Single edits to a nanobody against bleomycin resistance protein

The target was the bleomycin resistance protein from Pseudomonadota, with this sequence: MPNFIQITPFIHVPDLAAALEFFGDLLGFTVPYRQPGYAYIEREGCGIRLMQSDGDQGAPPGNRRFAYYIDVRDVDALYRDLKPRLDRLPQDDVFGPVDQPYGQRELLILAPDGNLLAFGQMIRSETDQASK

The starting binder was this nanobody, numbered sequentially along its chain: QVKLQQSGGGLVQPGGSLRLSCAASESIIFLVYAGWYRQAPGNQRELVATILGGTRIKYADSVKGRFTISRDNAKNTVYLQMNNLEPGDTAVYYCNLEPYQRGADIEEYWGQGTQVTVSS

Computed backbone of the complex, before any changes:
């Protein structure tokens, strides 16, 4: 039995209540645990730890140099499920789903806190499927 | 590799207007952040305007109400509209783009700089 369970990234946010609305109401995460300044959120066995930051005076507080990449089995189904709620976001903050030249079909969502979420589904080519 | 080409600077009288452009050399998957900075001789580079995503805009106090940052994703271009220019706006202006391009981190790209001179 493997000893490792999962890796859960920390995401630093300027306003925990706003982040919980975004991840909970818009993206469908549940909130199994929270306290002042911290929450653990989860969807489909994938966990994220939200930490409220107070260092956000002049720039977006998110880690804008990194995308948080979430591998999914069916990005189109995800998009269809989320779309009524994604329409509440600014139009230019959501991109895709679209096939990328590096073999991923991607949906990109820029969170209000400045963190970029990328949901990716691997594209299997006929060449990959034919080679064994 | 993305390269940025700036255009639109020059010499203008006080009260005049200029529009700066910053165009990426290739298509960008998703532009996370763009900014305009300026540097006058003897000074440190200072922030002028930023846009995060499509709508989250911030301006330096000294330019608020006079300058407008915008972006055109189809052209991979970011703009700075500068109205009611003052001699204190004289500087070299630099654009800064941070695109998402899988296979590398979100990287920082800078334009070559564009001189803006406001003189009576």

All structures and outcomes here were predicted by computation, and none was measured.

The first mutant carried Leu52Ile in the binder's CDR2, where leucine rested against target Leu110. Relative to the starting design, which served as the current lead, predicted affinity decreased. The model could not place the mutant reliably. Isoleucine is as large as leucine but branches nearer the backbone, so shape probably mattered here.

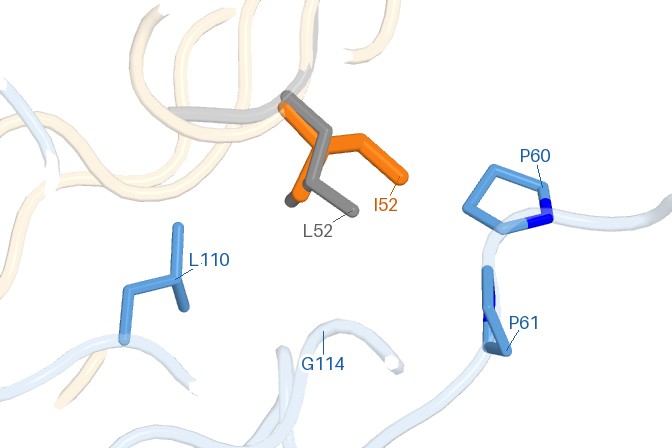
Leu52Ile near target Pro60, Pro61, Leu110 and Gly114, with the old side chain in gray, the new one in orange and the target's residues in blue. Only one of the repeated predictions is pictured each time, with dashes for its possible hydrogen bonds; some don't hold up in repeat predictions, and the text doesn't count them.

Arg56Ser, also in CDR2, replaced an arginine that formed a salt bridge with target Asp93, lay against Leu110 and Pro112, and hydrogen-bonded to the backbone of Ala111 and Pro112. Next to the current lead, this mutant was predicted to bind about equally well. Serine made no lasting contact, while binder Leu52 gained one with target Gly114. The arginine's interactions were apparently dispensable, and it stayed in the lead.

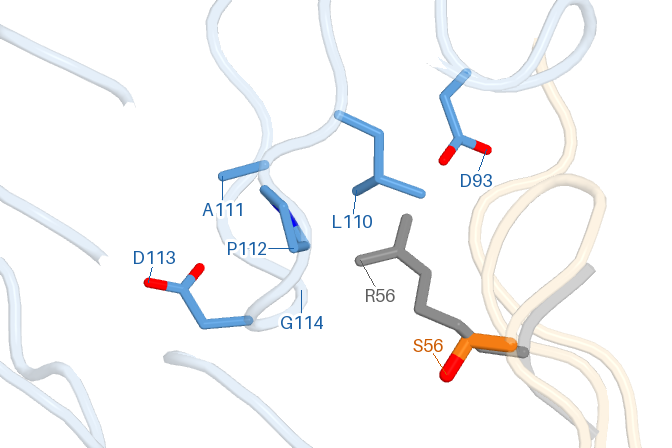
Arg56Ser beside target Asp93, Leu110, Ala111 and Pro112.

Tyr100Arg changed a CDR3 tyrosine that packed against target Ala67, Glu106, Leu108 and Leu116 and hydrogen-bonded to Glu106. Our model estimated that the edit greatly diminished binding. No dependable pose emerged. Arginine could in principle pair with Glu106, but its charge probably suited the neighboring leucines poorly.

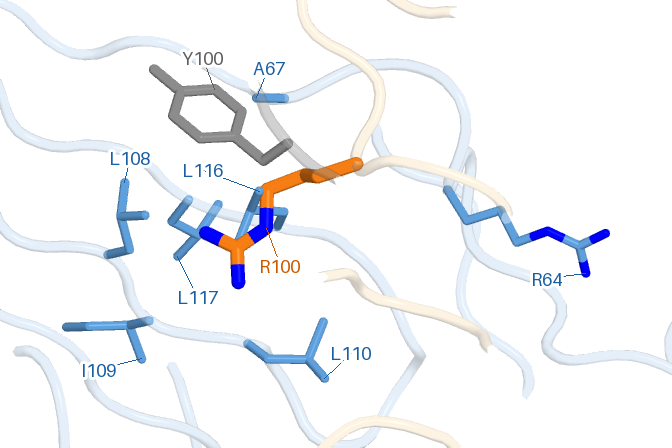
Tyr100Arg laid onto the earlier design's pose, near target Arg64, Ala67, Leu108 and Leu116.

Tyr100Ile put a branched hydrocarbon in place of the same ring and its hydrogen bond to target Glu106. By the model's reckoning, this mutant was a weaker binder than the current lead. Its position on the target was uncertain. Hydrophobicity alone seemed insufficient, perhaps because isoleucine has neither the reach of tyrosine nor its hydroxyl.

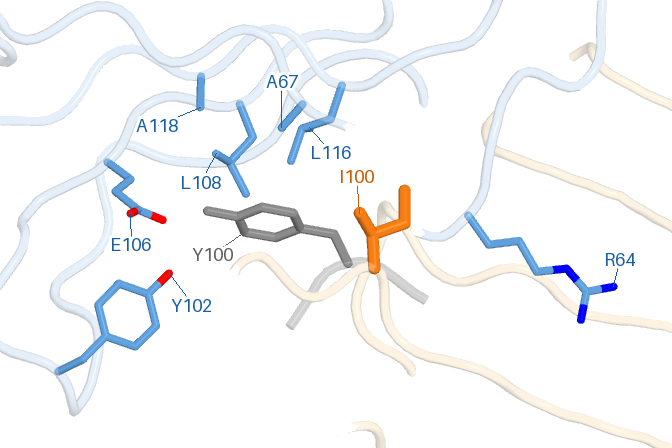
Tyr100Ile among target Ala67, Glu106, Leu108 and Leu116.

Phe30Tyr added a hydroxyl to a CDR1 ring that sat against target Asp93, Phe95, Leu108, Leu110 and Leu116. Predicted affinity fell sharply compared with the current lead. The model settled on no clear binding mode. This patch is mostly nonpolar, and it may have offered the hydroxyl neither room nor a partner to replace the water it would shed.

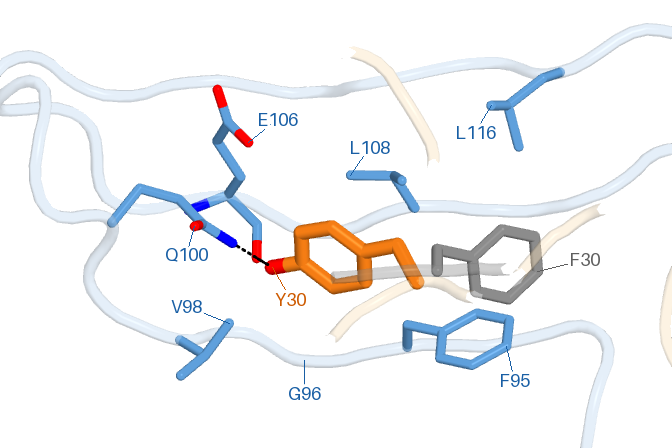
Phe30Tyr near target Phe95, Glu106, Leu108 and Leu116.

Tyr100Phe kept the binder's ring that lay on target Leu108 and Leu116 but removed the hydroxyl, the likely donor to Glu106. Beside the current lead, the mutant was expected to bind far worse. It could not be positioned with confidence. Since only the hydroxyl differed, the hydrogen bond was probably important, although that does not explain why phenylalanine lost more than isoleucine.

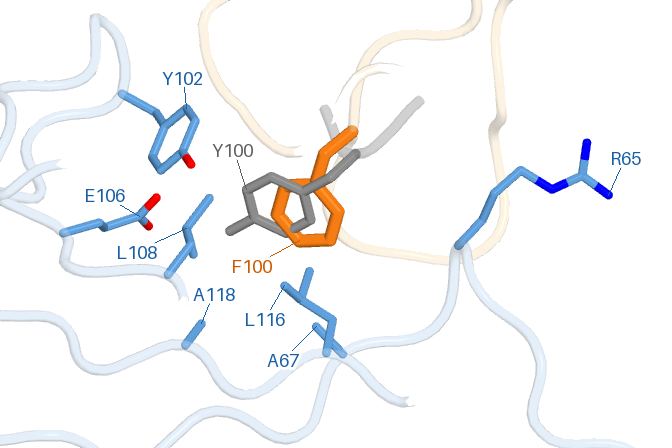
Tyr100Phe among target Ala67, Glu106, Leu108 and Leu116.

Tyr33Asp swapped a CDR1 ring that leaned on target Arg64 for a short acid. Our model estimated a large loss of binding. The predicted complex was unreliable. Whatever attraction aspartate had for the arginine, it apparently could not replace the broad surface of the ring.

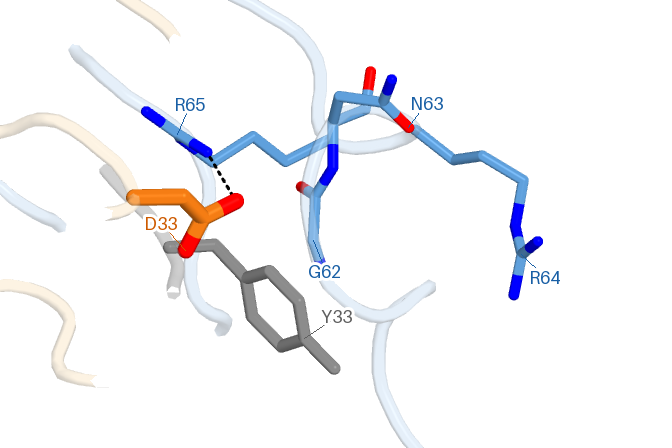
Tyr33Asp near target Asn63, Arg64 and Arg65.

Leu52Gly removed the binder side chain that touched target Leu110. The model judged this mutant a weaker binder than the current lead. It gave no trustworthy pose. Taken with the isoleucine result, this suggested that the site needed both the bulk and the particular shape of leucine.

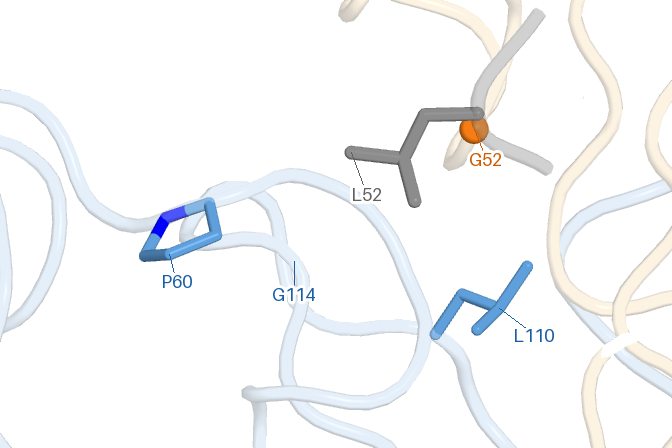
Leu52Gly near target Pro60, Leu110 and Gly114.

Gly54His added a side chain at a CDR2 position whose backbone hydrogen-bonded to target Asp93. Computed affinity dropped far below that of the current lead. How the mutant would sit was unresolved. Glycine permits close approach and unusual backbone angles, and histidine may have interfered with either.

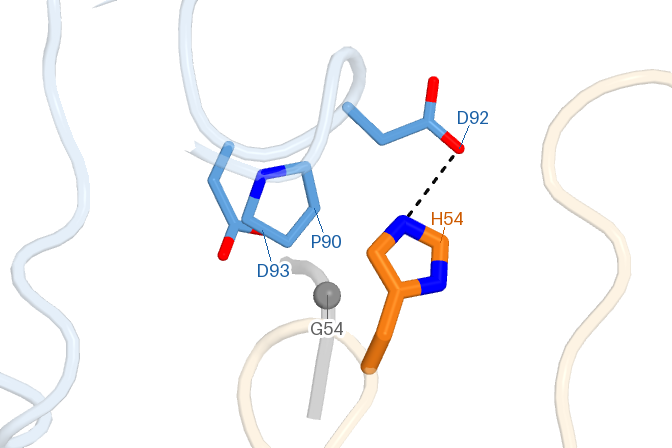
Gly54His near target Pro90, Asp92 and Asp93.

Tyr33Ile exchanged the binder's ring next to target Arg64 for an aliphatic side chain. Next to the current lead, it was predicted to bind much worse. No convincing arrangement was found. With both an acid and a hydrocarbon faring badly, the flat aromatic ring seemed to matter, either against the target or in supporting the binder's own loops.

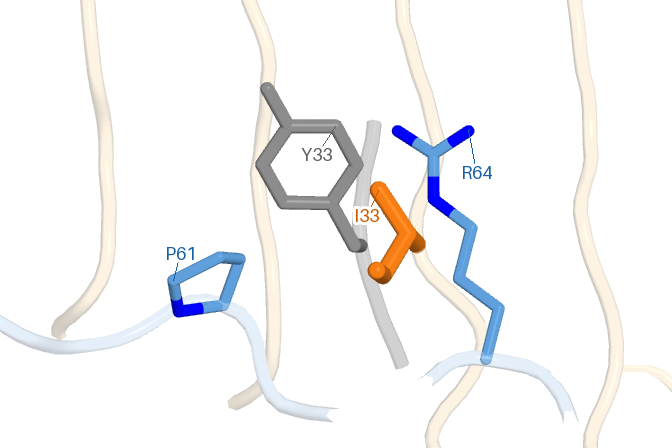
Tyr33Ile near target Pro61 and Arg64.

Asp105Arg reversed the charge of a CDR3 residue that only grazed target Arg65. Our model estimated that this boosted binding, and the mutant became the current lead. The new arginine brushed target Arg65 and Phe66, and binder Phe30 gained a contact with target Asp92. These slight changes do not readily explain the gain, particularly as the edit put a positive charge near another one.

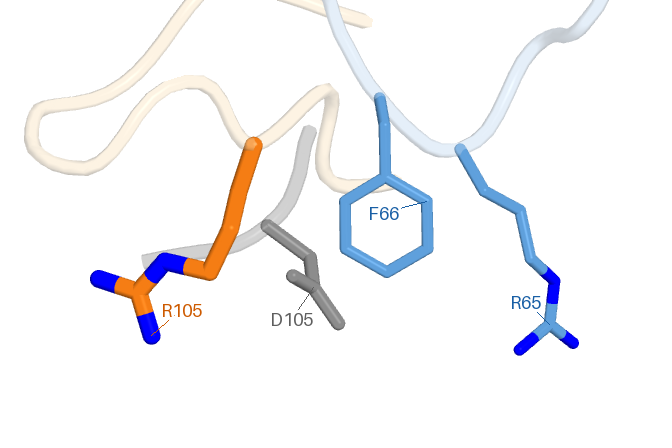
Asp105Arg beside target Arg65 and Phe66.

Glu98Tyr, made on the lead containing Arg105, replaced a CDR3 glutamate that formed a salt bridge with target Arg64. By the model's reckoning, the mutant was a stronger binder, and it took over as the current lead. The tyrosine packed against target Pro60 and Arg64. Elsewhere, binder Phe30 lost its contact with target Asp92, and binder Tyr33 lost its contact with Arg64. Exposed salt bridges often contribute little because water competes for both charges, so covering this surface with a long side chain may have been worth more.

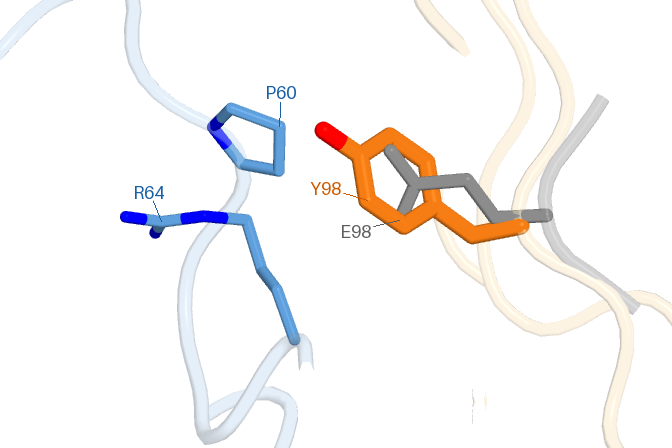
Glu98Tyr beside target Pro60 and Arg64.

Tyr100Arg was then tried on this new background, in which the tyrosine touched target Ala118 as well as its earlier partners and still hydrogen-bonded to Glu106. Predicted affinity decreased steeply from that of the current lead. Again the pose was uncertain. The edits at binder positions 98 and 105 had evidently not relieved the dependence on this tyrosine.

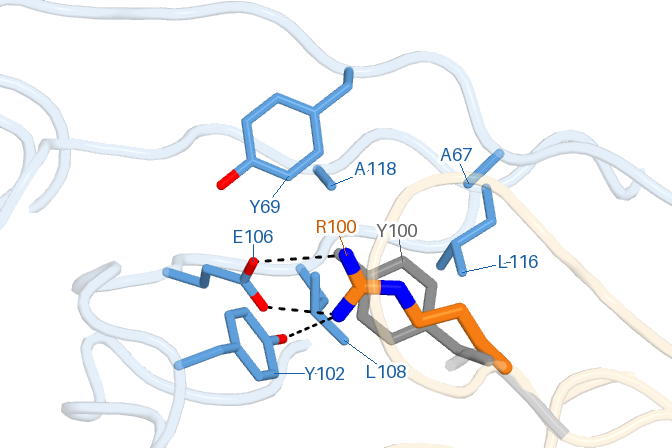
Tyr100Arg among target Ala67, Glu106, Leu108, Leu116 and Ala118.

Ile29Pro altered a CDR1 residue that lay against target Phe95, Gln100 and Tyr102. Compared with the current lead, the mutant was modelled to bind worse. Proline kept only the contact with Phe95. Its compact ring probably could not span the patch as isoleucine had, and it may also have constrained the loop next to binder Phe30.

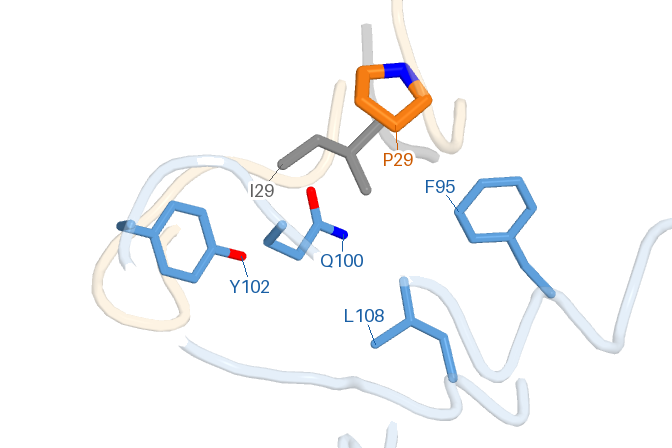
Ile29Pro near target Phe95, Gln100 and Tyr102.

Pro99Ile changed a CDR3 residue that had no persistent contact with the target. Our model estimated that the edit strengthened binding, so it joined Arg105 and Tyr98 in the current lead. Isoleucine made no stable contact either, but Asn73 in the binder's framework gained a hydrogen bond to target Asp92. The effect was presumably indirect: releasing proline's backbone constraint may have let the loop, and with it the whole nanobody, settle differently.

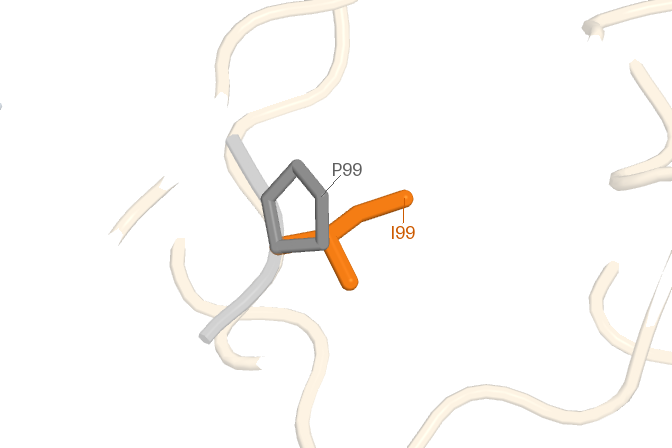
Pro99Ile, with no target residue close enough to be drawn.

Arg56Trp put a bulky ring in place of the binder arginine that still paired with target Asp93, lay on Pro112 and hydrogen-bonded to the backbone of Ala111 and Pro112. The model rated this mutant a far weaker binder than the current lead. It could not be placed securely. Serine had been tolerated here in the starting design, so crowding by the rigid ring was a likelier cause than loss of the salt bridge.

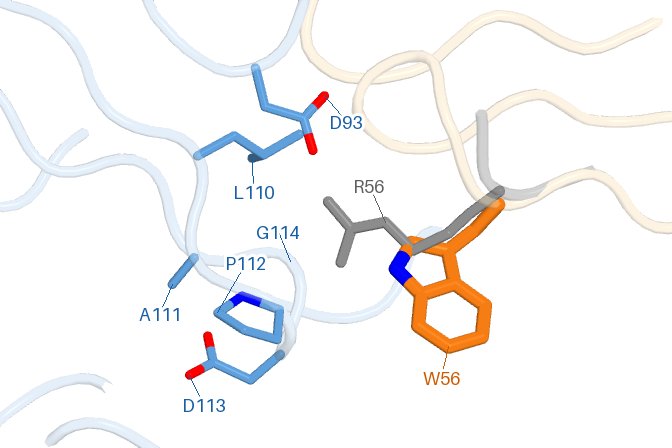
Arg56Trp laid onto the earlier design's pose, near target Asp93, Leu110, Ala111 and Pro112.

Tyr98Arg replaced the binder tyrosine resting on target Pro60 and Arg64. Predicted affinity was roughly maintained, and the current lead kept its tyrosine. The arginine packed against Arg64 despite their like charges, and binder Ala104 gained a contact with target Ala67. Arginines can stack through their flat ends, so this position seemed to reward packing more than an opposite charge.

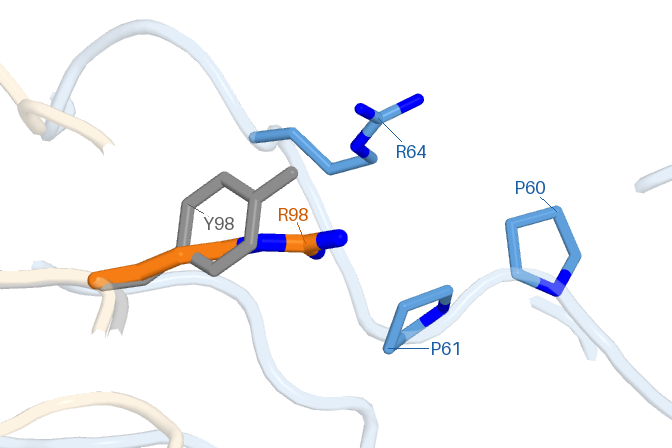
Tyr98Arg near target Pro60, Pro61 and Arg64.

Gly53Thr introduced a branched side chain where CDR2 lightly touched target Asp93 and Leu110. Next to the current lead, this mutant was predicted to bind far worse. No reliable pose was obtained. As at binder Gly54, the loop probably needed the small size or backbone freedom of glycine.

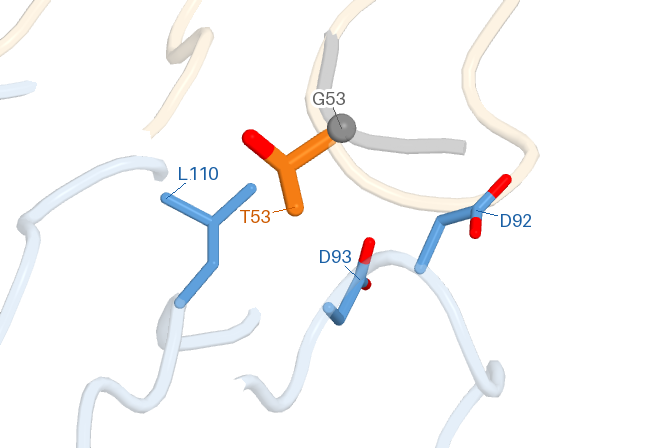
Gly53Thr laid onto the earlier design's pose, near target Asp92, Asp93 and Leu110.

The best design overall carried Glu98Tyr, Pro99Ile and Asp105Arg, all in CDR3. It had a confidently modelled interface and was predicted to bind far better than the starting nanobody. Its sequence was: QVKLQQSGGGLVQPGGSLRLSCAASESIIFLVYAGWYRQAPGNQRELVATILGGTRIKYADSVKGRFTISRDNAKNTVYLQMNNLEPGDTAVYYCNLYIYQRGARIEEYWGQGTQVTVSS

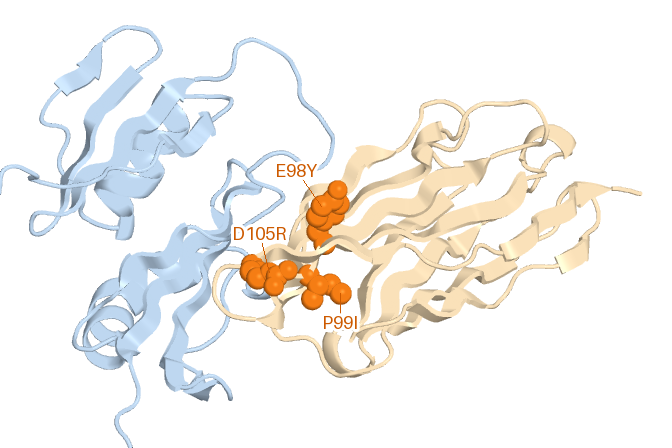
The whole final complex, with the target in pale blue, the binder in pale orange and the side chains that differ from the start as orange spheres.

Against this target, the predictions favored a pair of aromatic residues on the largely nonpolar surface around target Leu108 and Leu116. Binder position 30 needed phenylalanine rather than tyrosine, whereas position 100 needed tyrosine, most likely for its hydrogen bond to target Glu106. Around them, the model preferred binder Ile29 against target Phe95, Gln100 and Tyr102, binder Leu52 against target Leu110, and the ring of binder Tyr33, which ended up on target Ala59 and Pro60. Binder Ala104 and Ile106 made backbone hydrogen bonds to target Ala67 and Arg65, respectively, but neither position was tested.

At the edges, the predictions favored fit over charge pairing. Tyrosine and arginine served about equally at binder position 98 beside target Arg64, and position 56 accepted serine as well as arginine. Isoleucine at 99 and arginine at 105 were favored for reasons the direct contacts left unclear. The edits the model disfavored were side chains at binder Gly53 and Gly54 near target Asp93, a large ring at 56, proline at 29, and every tested replacement at 30, 33, 52 and 100, even those as conservative as adding or removing a hydroxyl.